# A nanobody against a DUF192 protein, side chain by side chain

The starting design was a 124-residue nanobody that sat across helices and loops of a DUF192 domain-containing protein from Eubacteriales. Nothing was assayed: all structures and binding effects here are a model's predictions.

Target sequence: MKEKIYIEGKVVEAYIADTFFKRLTGYMFRKKPHHEAILLKPCNSIHTFFMFFNIDVYLLDENMNVIKKIKNLTPWKILPPMKGVKYVLEVPAT

Starting nanobody: QVQLVESGGGLVQTGDSLRLSCAASGRTFGIVVMGWFRQAPGKERELVAAIALFNGSTYYADFAKGRFTISRDNAKNMLYLRMSSLKPEDTAVYYCAALVVEGFGPNGIYYSYWGQGTQVTVSS

Predicted starting complex, target first:
Amino acid sequence: MKEKIYIEGKVVEAYIADTFFKRLTGYMFRKKPHHEAILLKPCNSIHTFFMFFNIDVYLLDENMNVIKKIKNLTPWKILPPMKGVKYVLEVPAT
Amino acid sequence: QVQLVESGGGLVQTGDSLRLSCAASGRTFGIVVMGWFRQAPGKERELVAAIALFNGSTYYADFAKGRFTISRDNAKNMLYLRMSSLKPEDTAVYYCAALVVEGFGPNGIYYSYWGQGTQVTVSS
């Protein structure tokens, strides 16, 4: 399932990762992105293990407001649980 | 917590084969992905091969395709890397790594665990 998400004055089409395995896998093992964006819901912790490109990460509250943006998150990282975060939007970095 | 111990490294010649082993112990139930990484002197650590435990899928870096094979023995909690047609540029410390999820439900917490490494040296 995909949804259009309004973020930073733009609309992006996001694949909805709403199961454990969808959230776990995300962009793993992809040499090139297979989705314009991935929305992890619910989610307050992520990893970039086994990824092959950088992503921009939007940390979102329960109302989809941006709490924080992390630019160019590189592979092989773990972001531990973050206060107030209910969803995470991942977008391939340019 | 998970402990990873690599073995099987050594000095070999160009064209030789070598099998690396990684013994996993501790709370291994939560391991979801395992892999081999390597680091040559003065270089960044790089992925060699990985296996997703939840579905058995494997991945190989381009330099490893056709020469290296990752495999796992679930009964023994062992991860292997069989390396063939070794070249001097394969000289590195090889690390075993595991991605672990702890907790249940949608908010599991991720941890990574790394072995201390085993040296592989390939002479010309």
């Amino acid at each position: 399932m995909k949804e259009k998400i309004y973020i930073e004055g733009k609309v992006v089409e996001a694949y909805i990762a709403d199961t454990f395995f969808k959230r776990l896998t995300g962009y793993m093992f992809r040499k090139k992105p297979h989705h314009e964006a991935i929305l992890l819901k619910p989610c307050n912790s992520i990893h970039t293990f086994f990824m092959f490109f950088n992503i921009d990460v939007y940390l979102l509250d329960e109302n989809m407001n941006v709490i924080k943006k992390i630019k160019n998150l590189t592979p092989w990282k773990i972001l531990p649980p973050m206060k107030g975060v209910k969803y995470v939007l991942e977008v391939p970095a340019t | 917590q998970v402990q990873l111990v690599e073995s099987g490294g050594g000095l070999v010649q160009t064209g030789d084969s070598l099998r690396l082993s990684c013994a996993a112990s501790g709370r291994t139930f939560g391991i979801v992905v395992m892999g081999w990484f390597r680091q040559a002197p003065g270089k960044e650590r790089e992925l060699v091969a990985a296996i997703a435990l939840f579905n058995g899928s494997t991945y190989y870096a381009d330099f490893a395709k056709g020469r290296f094979t990752i495999s796992r023995d679930n009964a023994k909690n062992m991860l292997y890397l069989r390396m063939s047609s070794l070249k001097p540029e394969d000289t590195a410390v090889y690390y075993c790594a595991a991605l672990v999820v702890e907790g249940f439900g949608p908010n599991g917490i991720y941890y990574s665990y790394w072995g201390q490494g085993t040296q592989v040296t390939v002479s010309s």

Numbering is sequential along each chain, with no antibody scheme. The interface was largely hydrophobic. Binder Val32, Phe54 and Val101 covered the target's helical patch of Phe20, Phe21, Leu24 and Thr25. Binder Val33 and Ala50 met target Phe50, while binder Leu47, Ala52 and Tyr59 met target Trp76, Phe29 and Phe52, respectively. In CDR3, Leu99 and Tyr110 both lay against target His47.

Each variant was built on the reference, meaning the best design so far, and its changes were kept only if it became the new reference.

## CDR3 around target His47

Ala52Ser+Leu99Val was a far poorer predicted binder than the start. Binder Ala52 had touched target Phe29, and binder Leu99 had reached target His47, Phe49 and Ile78. The variant could not be placed reliably. A shorter side chain at 99 and a polar one at 52 may both have weakened the packing.

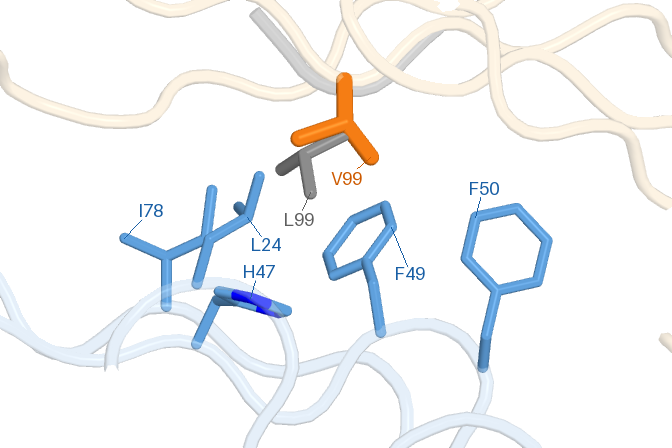
Leu99Val laid onto the earlier pose, with the old side chain gray, the new one orange, and target Leu24, His47, Phe49, Phe50 and Ile78 blue. Only one of the repeated predictions is pictured each time, with dashes for its possible hydrogen bonds; the text goes by what most predictions agree on, which may be fewer bonds.

Val100Pro+Pro106Tyr+Tyr110Val scored far below the reference. Binder Tyr110 had spanned target Leu24, Ile46 and His47, which valine is probably too short to do, and binder Pro106 had rested on target Pro42. Adding one proline and removing another could also have reshaped CDR3, but the new pose was too uncertain to tell.

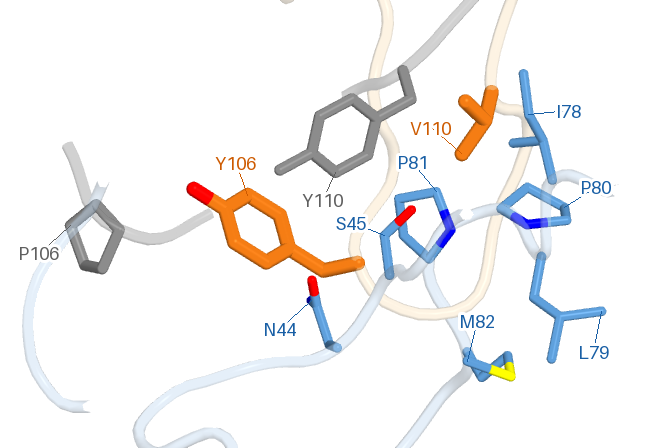
Tyr110Val and Pro106Tyr laid onto the earlier pose, with target residues including Asn44, Ser45, Ile78 and Pro81.

Gly35Glu+Pro106His+Tyr110Asp was predicted to be strongly deleterious. Binder Gly35 had no consistent target contact to lose, whereas aspartate at 110 put a charge where a ring had covered hydrophobic target residues. Burying a carboxylate is costly, though without a dependable pose that explanation is an inference.

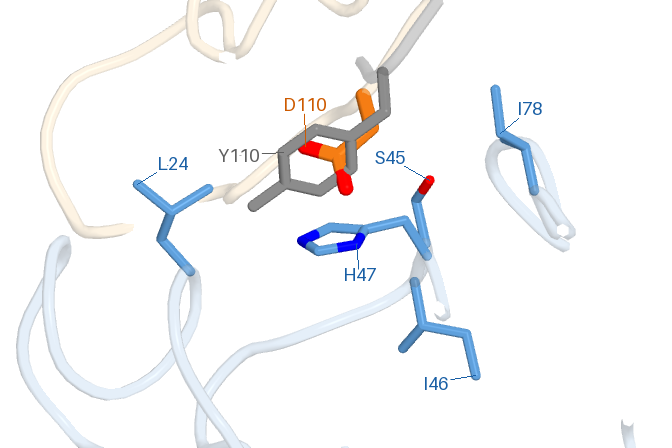
Tyr110Asp with target Leu24, Ser45, Ile46, His47 and Ile78.

Leu99Val+Tyr110Phe+Ser112Asn was less likely to bind, by the model, though the drop was smaller than the earlier ones. Binder Ser112 had only grazed target Ile78, and the new contacts were uncertain. Phenylalanine kept the ring at 110, but the missing hydroxyl or the shorter reach at 99 may have mattered.

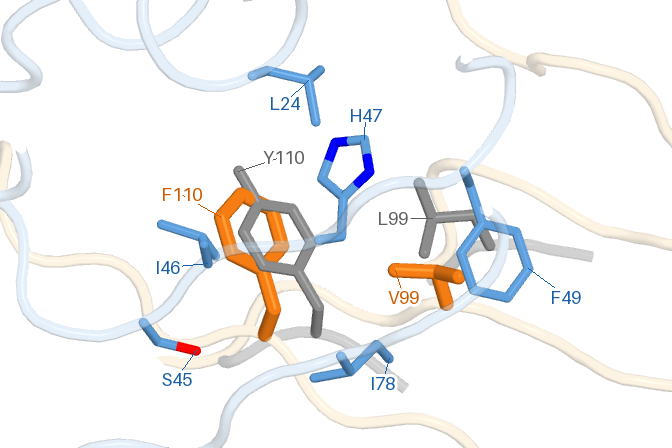
Tyr110Phe and Leu99Val with target Leu24, Ser45, Ile46, His47, Phe49 and Ile78.

Ala52Met+Leu99Asn+Asn107Ser was predicted to impair binding severely. Binder Asn107 had made only marginal contact with target Pro42. No clear binding mode emerged, but one plausible cost was trading leucine for a polar amide beside target Phe49 and Ile78.

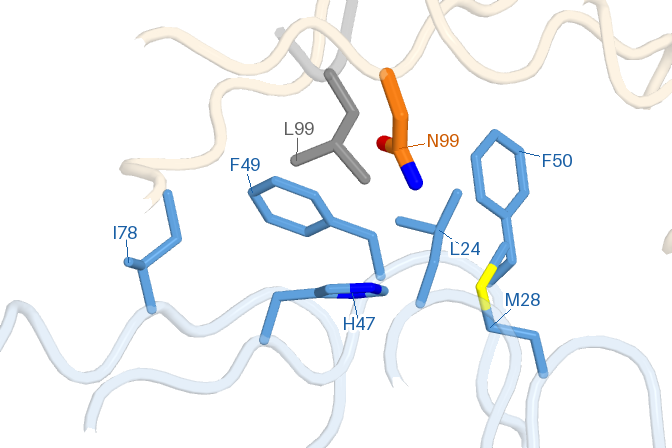
Leu99Asn with target Leu24, Met28, His47, Phe49, Phe50 and Ile78.

## Target Phe29 and the helical patch

Ala52Gln+Val101Trp+Tyr111Leu was predicted to be about neutral, so the start remained the reference. Binder Gln52 still met target Phe29, binder Trp101 still met target Phe20, and binder Leu111 brushed target Ile78 as tyrosine had. Positions 52 and 101 apparently had room for larger side chains, which found no new partners.

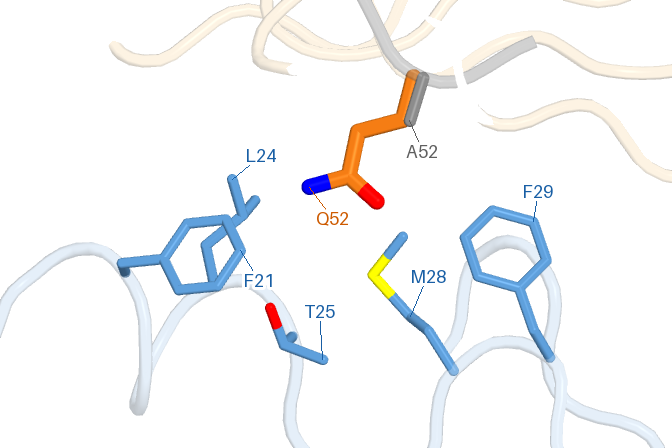
Ala52Gln with target Phe21, Leu24, Thr25, Met28 and Phe29.

With Ala50Phe+Ala52Arg+Val101Leu, the design scored far below the reference. The two binder alanines had sat against target Phe50 and Phe29, and the model could no longer settle on a pose. Since 52 and 101 had accepted extra bulk, crowding at binder position 50 or the charge at 52 seemed the likelier cause.

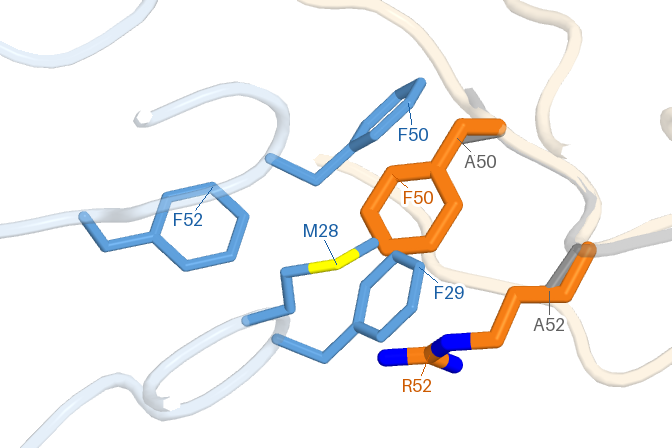
Ala50Phe and Ala52Arg laid onto the earlier pose, with target Met28, Phe29, Phe50 and Phe52.

Gly108Pro+Tyr111Lys was a better predicted binder and became the reference. Binder Gly108 had lacked a steady partner, but proline there lay against target Phe20. Binder position 111 still only skimmed target Ile78. Proline pairs well with aromatic faces and restricts the backbone, so it may have both added packing and steadied CDR3, although its effect was not separated from the lysine's.

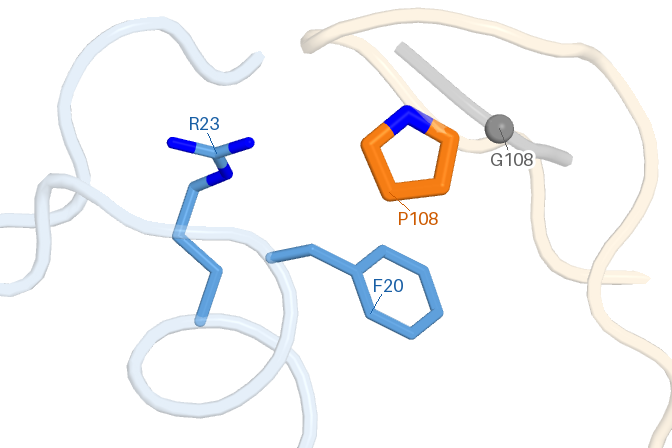
Gly108Pro with target Phe20 and Arg23.

## Target Phe49, Phe50 and their neighbors

Ile51Phe+Ser57Tyr+Leu99Asp was much less likely to bind, by the model. Binder Ile51 had grazed target Phe50, and binder Ser57 had touched target Phe29. The variant had no trustworthy pose. The new rings might have crowded CDR2, and aspartate was chemically ill suited to replace leucine against target Phe49 and Ile78.

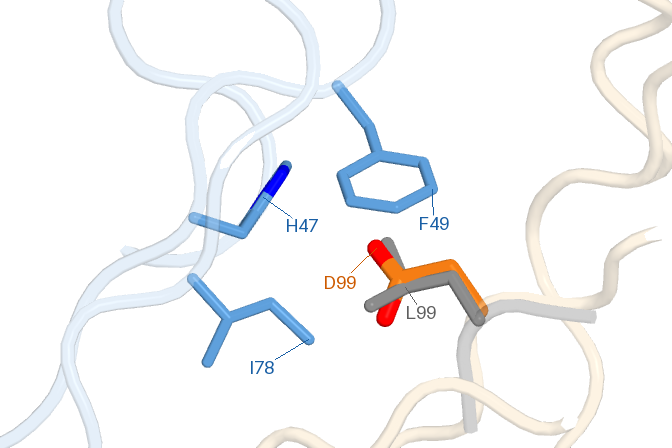
Leu99Asp with target His47, Phe49 and Ile78.

Val33Tyr+Val101Ile+Lys111Trp was predicted to be highly deleterious. In the reference, binder Val33 was tucked against target Phe49 and Phe50, where tyrosine may not have fitted. The change at 101 was conservative and 111 was peripheral, but the uncertain placement left neither ruled out.

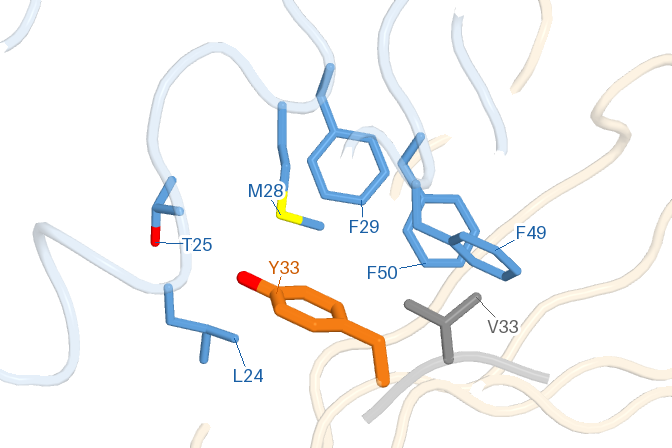
Val33Tyr with target residues including Met28, Phe49, Phe50 and Trp76.

Tyr59Val+Ala97Val was predicted to improve binding, and both changes were carried forward. Binder Val59 kept the tyrosine's contacts with target Phe50 and Phe52 but gave up target Trp76. Binder Val97 reached target Phe49, where alanine had made no steady contact. Binder Phe37 also picked up target Trp76, and binder Tyr110 added target Ile78. Trimming one side chain while enlarging another may have let the surfaces fit more closely.

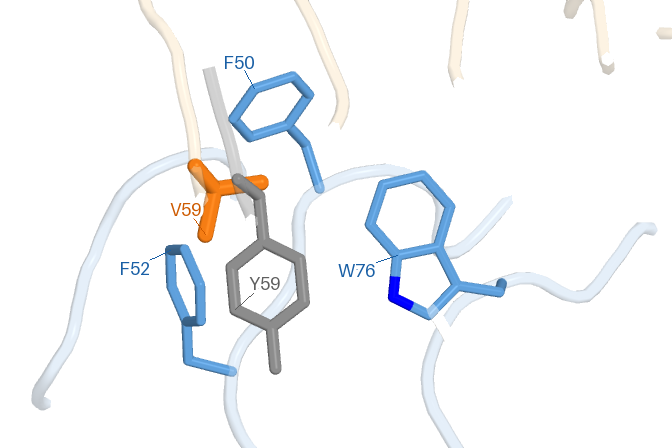
Tyr59Val with target Phe50, Phe52 and Trp76.

## CDR2 and CDR3 along the target loops

Val59Tyr+Tyr110Phe was a far poorer predicted binder than this new reference. Binder Tyr59 touched target Phe50 and Phe52, as valine had. Binder Phe110 kept target Leu24, Ser45, Ile46 and His47, and gained a backbone hydrogen bond to that serine, but lost target Ile78. These modest differences do not explain so large a drop, and either change could have contributed.

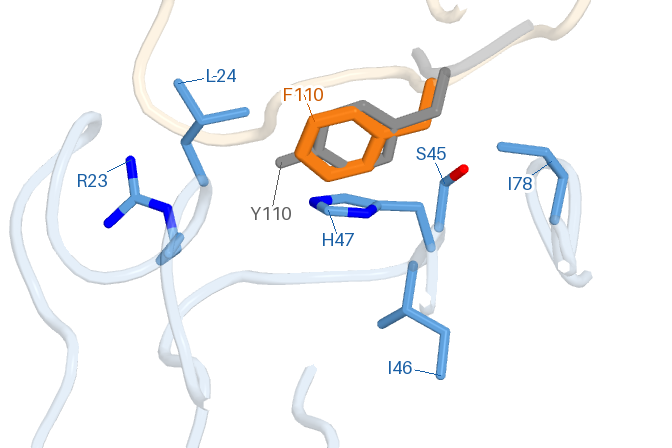
Tyr110Phe with target Arg23, Leu24, Ser45, Ile46, His47 and Ile78.

Ala50Lys+Lys111Gln scored far below the reference. Binder Ala50 had been nestled against target Phe50 and Trp76, while binder Lys111 hardly reached target Ile78. The new contacts could not be read with confidence, but a long, charged side chain probably fitted badly at 50, consistent with the earlier suspicion of limited room there.

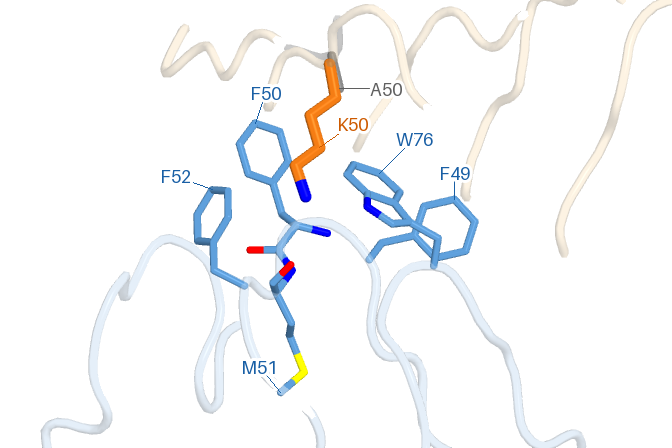
Ala50Lys laid onto the earlier pose, with target Phe49, Phe50, Met51, Phe52 and Trp76.

For Gly105Asn+Tyr110Asn, the model predicted greatly impaired binding. Binder Gly105 had only brushed target Arg23, whereas binder Tyr110 had bridged from target Leu24 to Ile78. No firm pose was found. Asparagine probably could not cover that surface, and losing glycine may also have strained the loop.

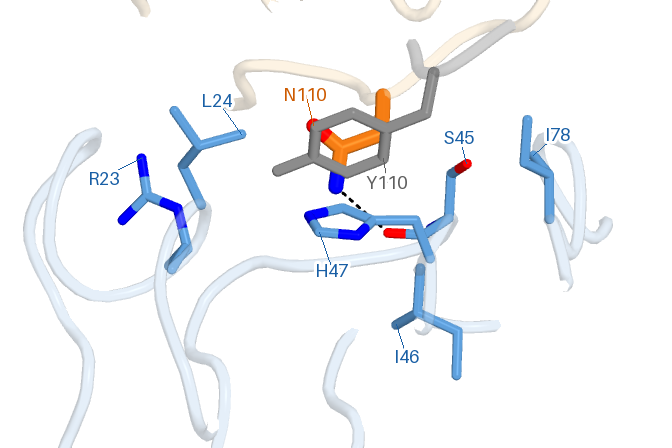
Tyr110Asn with target Arg23, Leu24, Ser45, Ile46, His47 and Ile78.

Leu99Tyr+Tyr110Ile was far less likely to bind, by the model. It swapped the aromatic and aliphatic character of the binder residues beside target His47 and left the pose unresolved. The pair stayed largely hydrophobic, which suggests that shape mattered here as well.

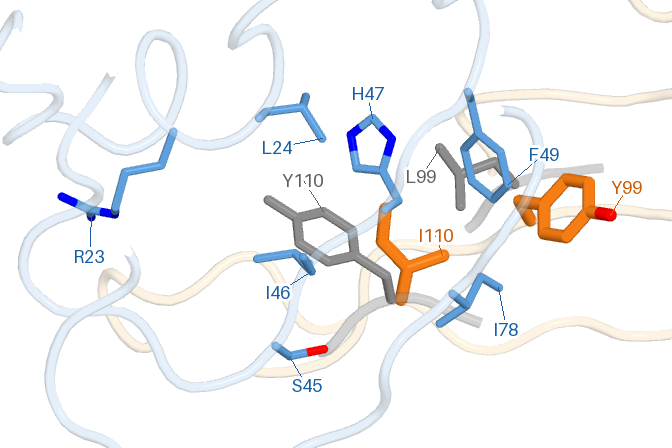
Tyr110Ile and Leu99Tyr with target residues including Leu24, His47, Phe49 and Ile78.

## CDR1 beside target Phe50

Val33Lys+Ile109Val was predicted to be strongly deleterious. Binder Val33 had contacted target Phe49 and Phe50, and binder Ile109 had leaned on target Pro81. The variant's placement was unreliable, but lysine's length and charge may have been hard to accommodate among those rings.

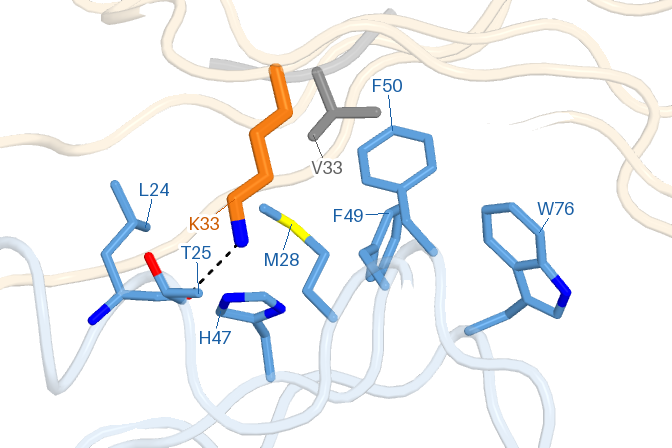
Val33Lys with target residues including Met28, His47, Phe49 and Phe50.

Phe29Ser+Val33Ala+Met34Ile scored above the reference and replaced it. Binder position 29 had no steady target contact before or after. Binder Ala33 kept target Phe50 but lost target Phe49, and binder Ile34 just grazed target Phe50. In the framework, Arg45 gained target Trp76 and Leu47 gained target Phe50 and Phe52. Meanwhile, binder Ala50, Ala52 and Phe54 lost target Trp76, Phe50 and Met28, respectively. A smaller residue at 33 may have let the target settle toward the framework, but no variant isolated that change.

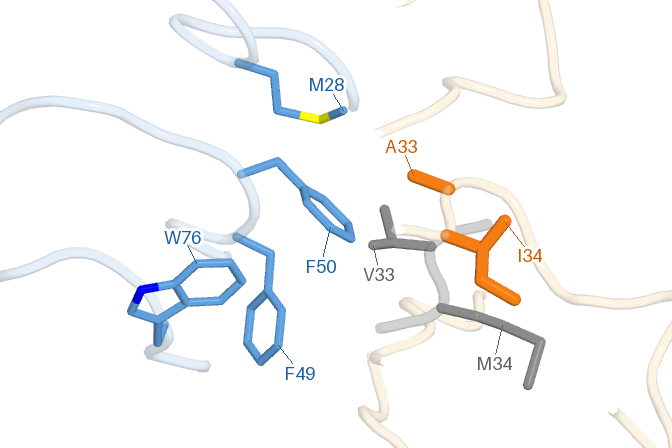
Val33Ala and Met34Ile with target Met28, Phe49, Phe50 and Trp76.

## The whole interface

The best design carried Phe29Ser+Val33Ala+Met34Ile+Tyr59Val+Ala97Val+Gly108Pro+Tyr111Lys. It was a far better predicted binder than the start, with a confidently modelled interface.

Final nanobody: QVQLVESGGGLVQTGDSLRLSCAASGRTSGIVAIGWFRQAPGKERELVAAIALFNGSTVYADFAKGRFTISRDNAKNMLYLRMSSLKPEDTAVYYCVALVVEGFGPNPIYKSYWGQGTQVTVSS

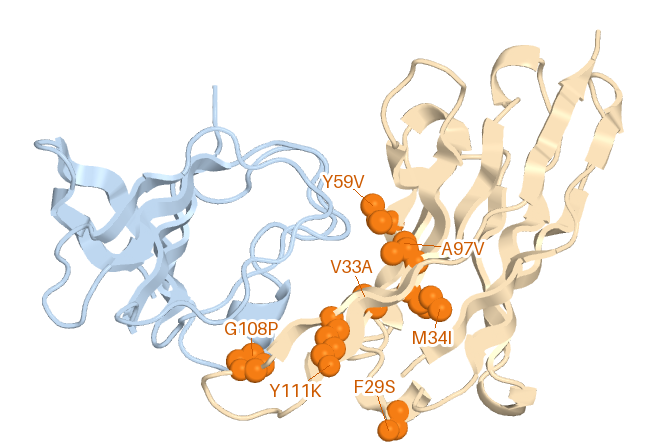
The final complex, with the target pale blue, the binder pale orange and the side chains that differ from the start as orange spheres.

Against the target's aromatic cluster of Phe49, Phe50, Phe52 and Trp76, the predictions favored compact, nonpolar binder side chains: alanine at 33 and 50, and valine at 59 and 97. Framework Phe37, Arg45, Leu47 and Trp114 completed that surface. Target Lys31 formed a salt bridge with binder Asp62 and a backbone hydrogen bond with binder Tyr60, although binder Lys65 put a like charge nearby. None of those framework positions was varied.

In CDR3, the predictions favored keeping Leu99 and Tyr110 around target His47. Every variant that replaced either scored lower, though always alongside other changes. Target Phe20 was covered by binder Val101, Phe104 and Pro108, suggesting a preference for nonpolar partners. Binder positions 52, 101 and 111 tolerated some variation.

The predictions argued against bulk or charge at binder positions 33 and 50, and against shorter, charged or differently shaped residues at 99 and 110. Because changes always came in groups, these preferences are best supported in the combinations tried.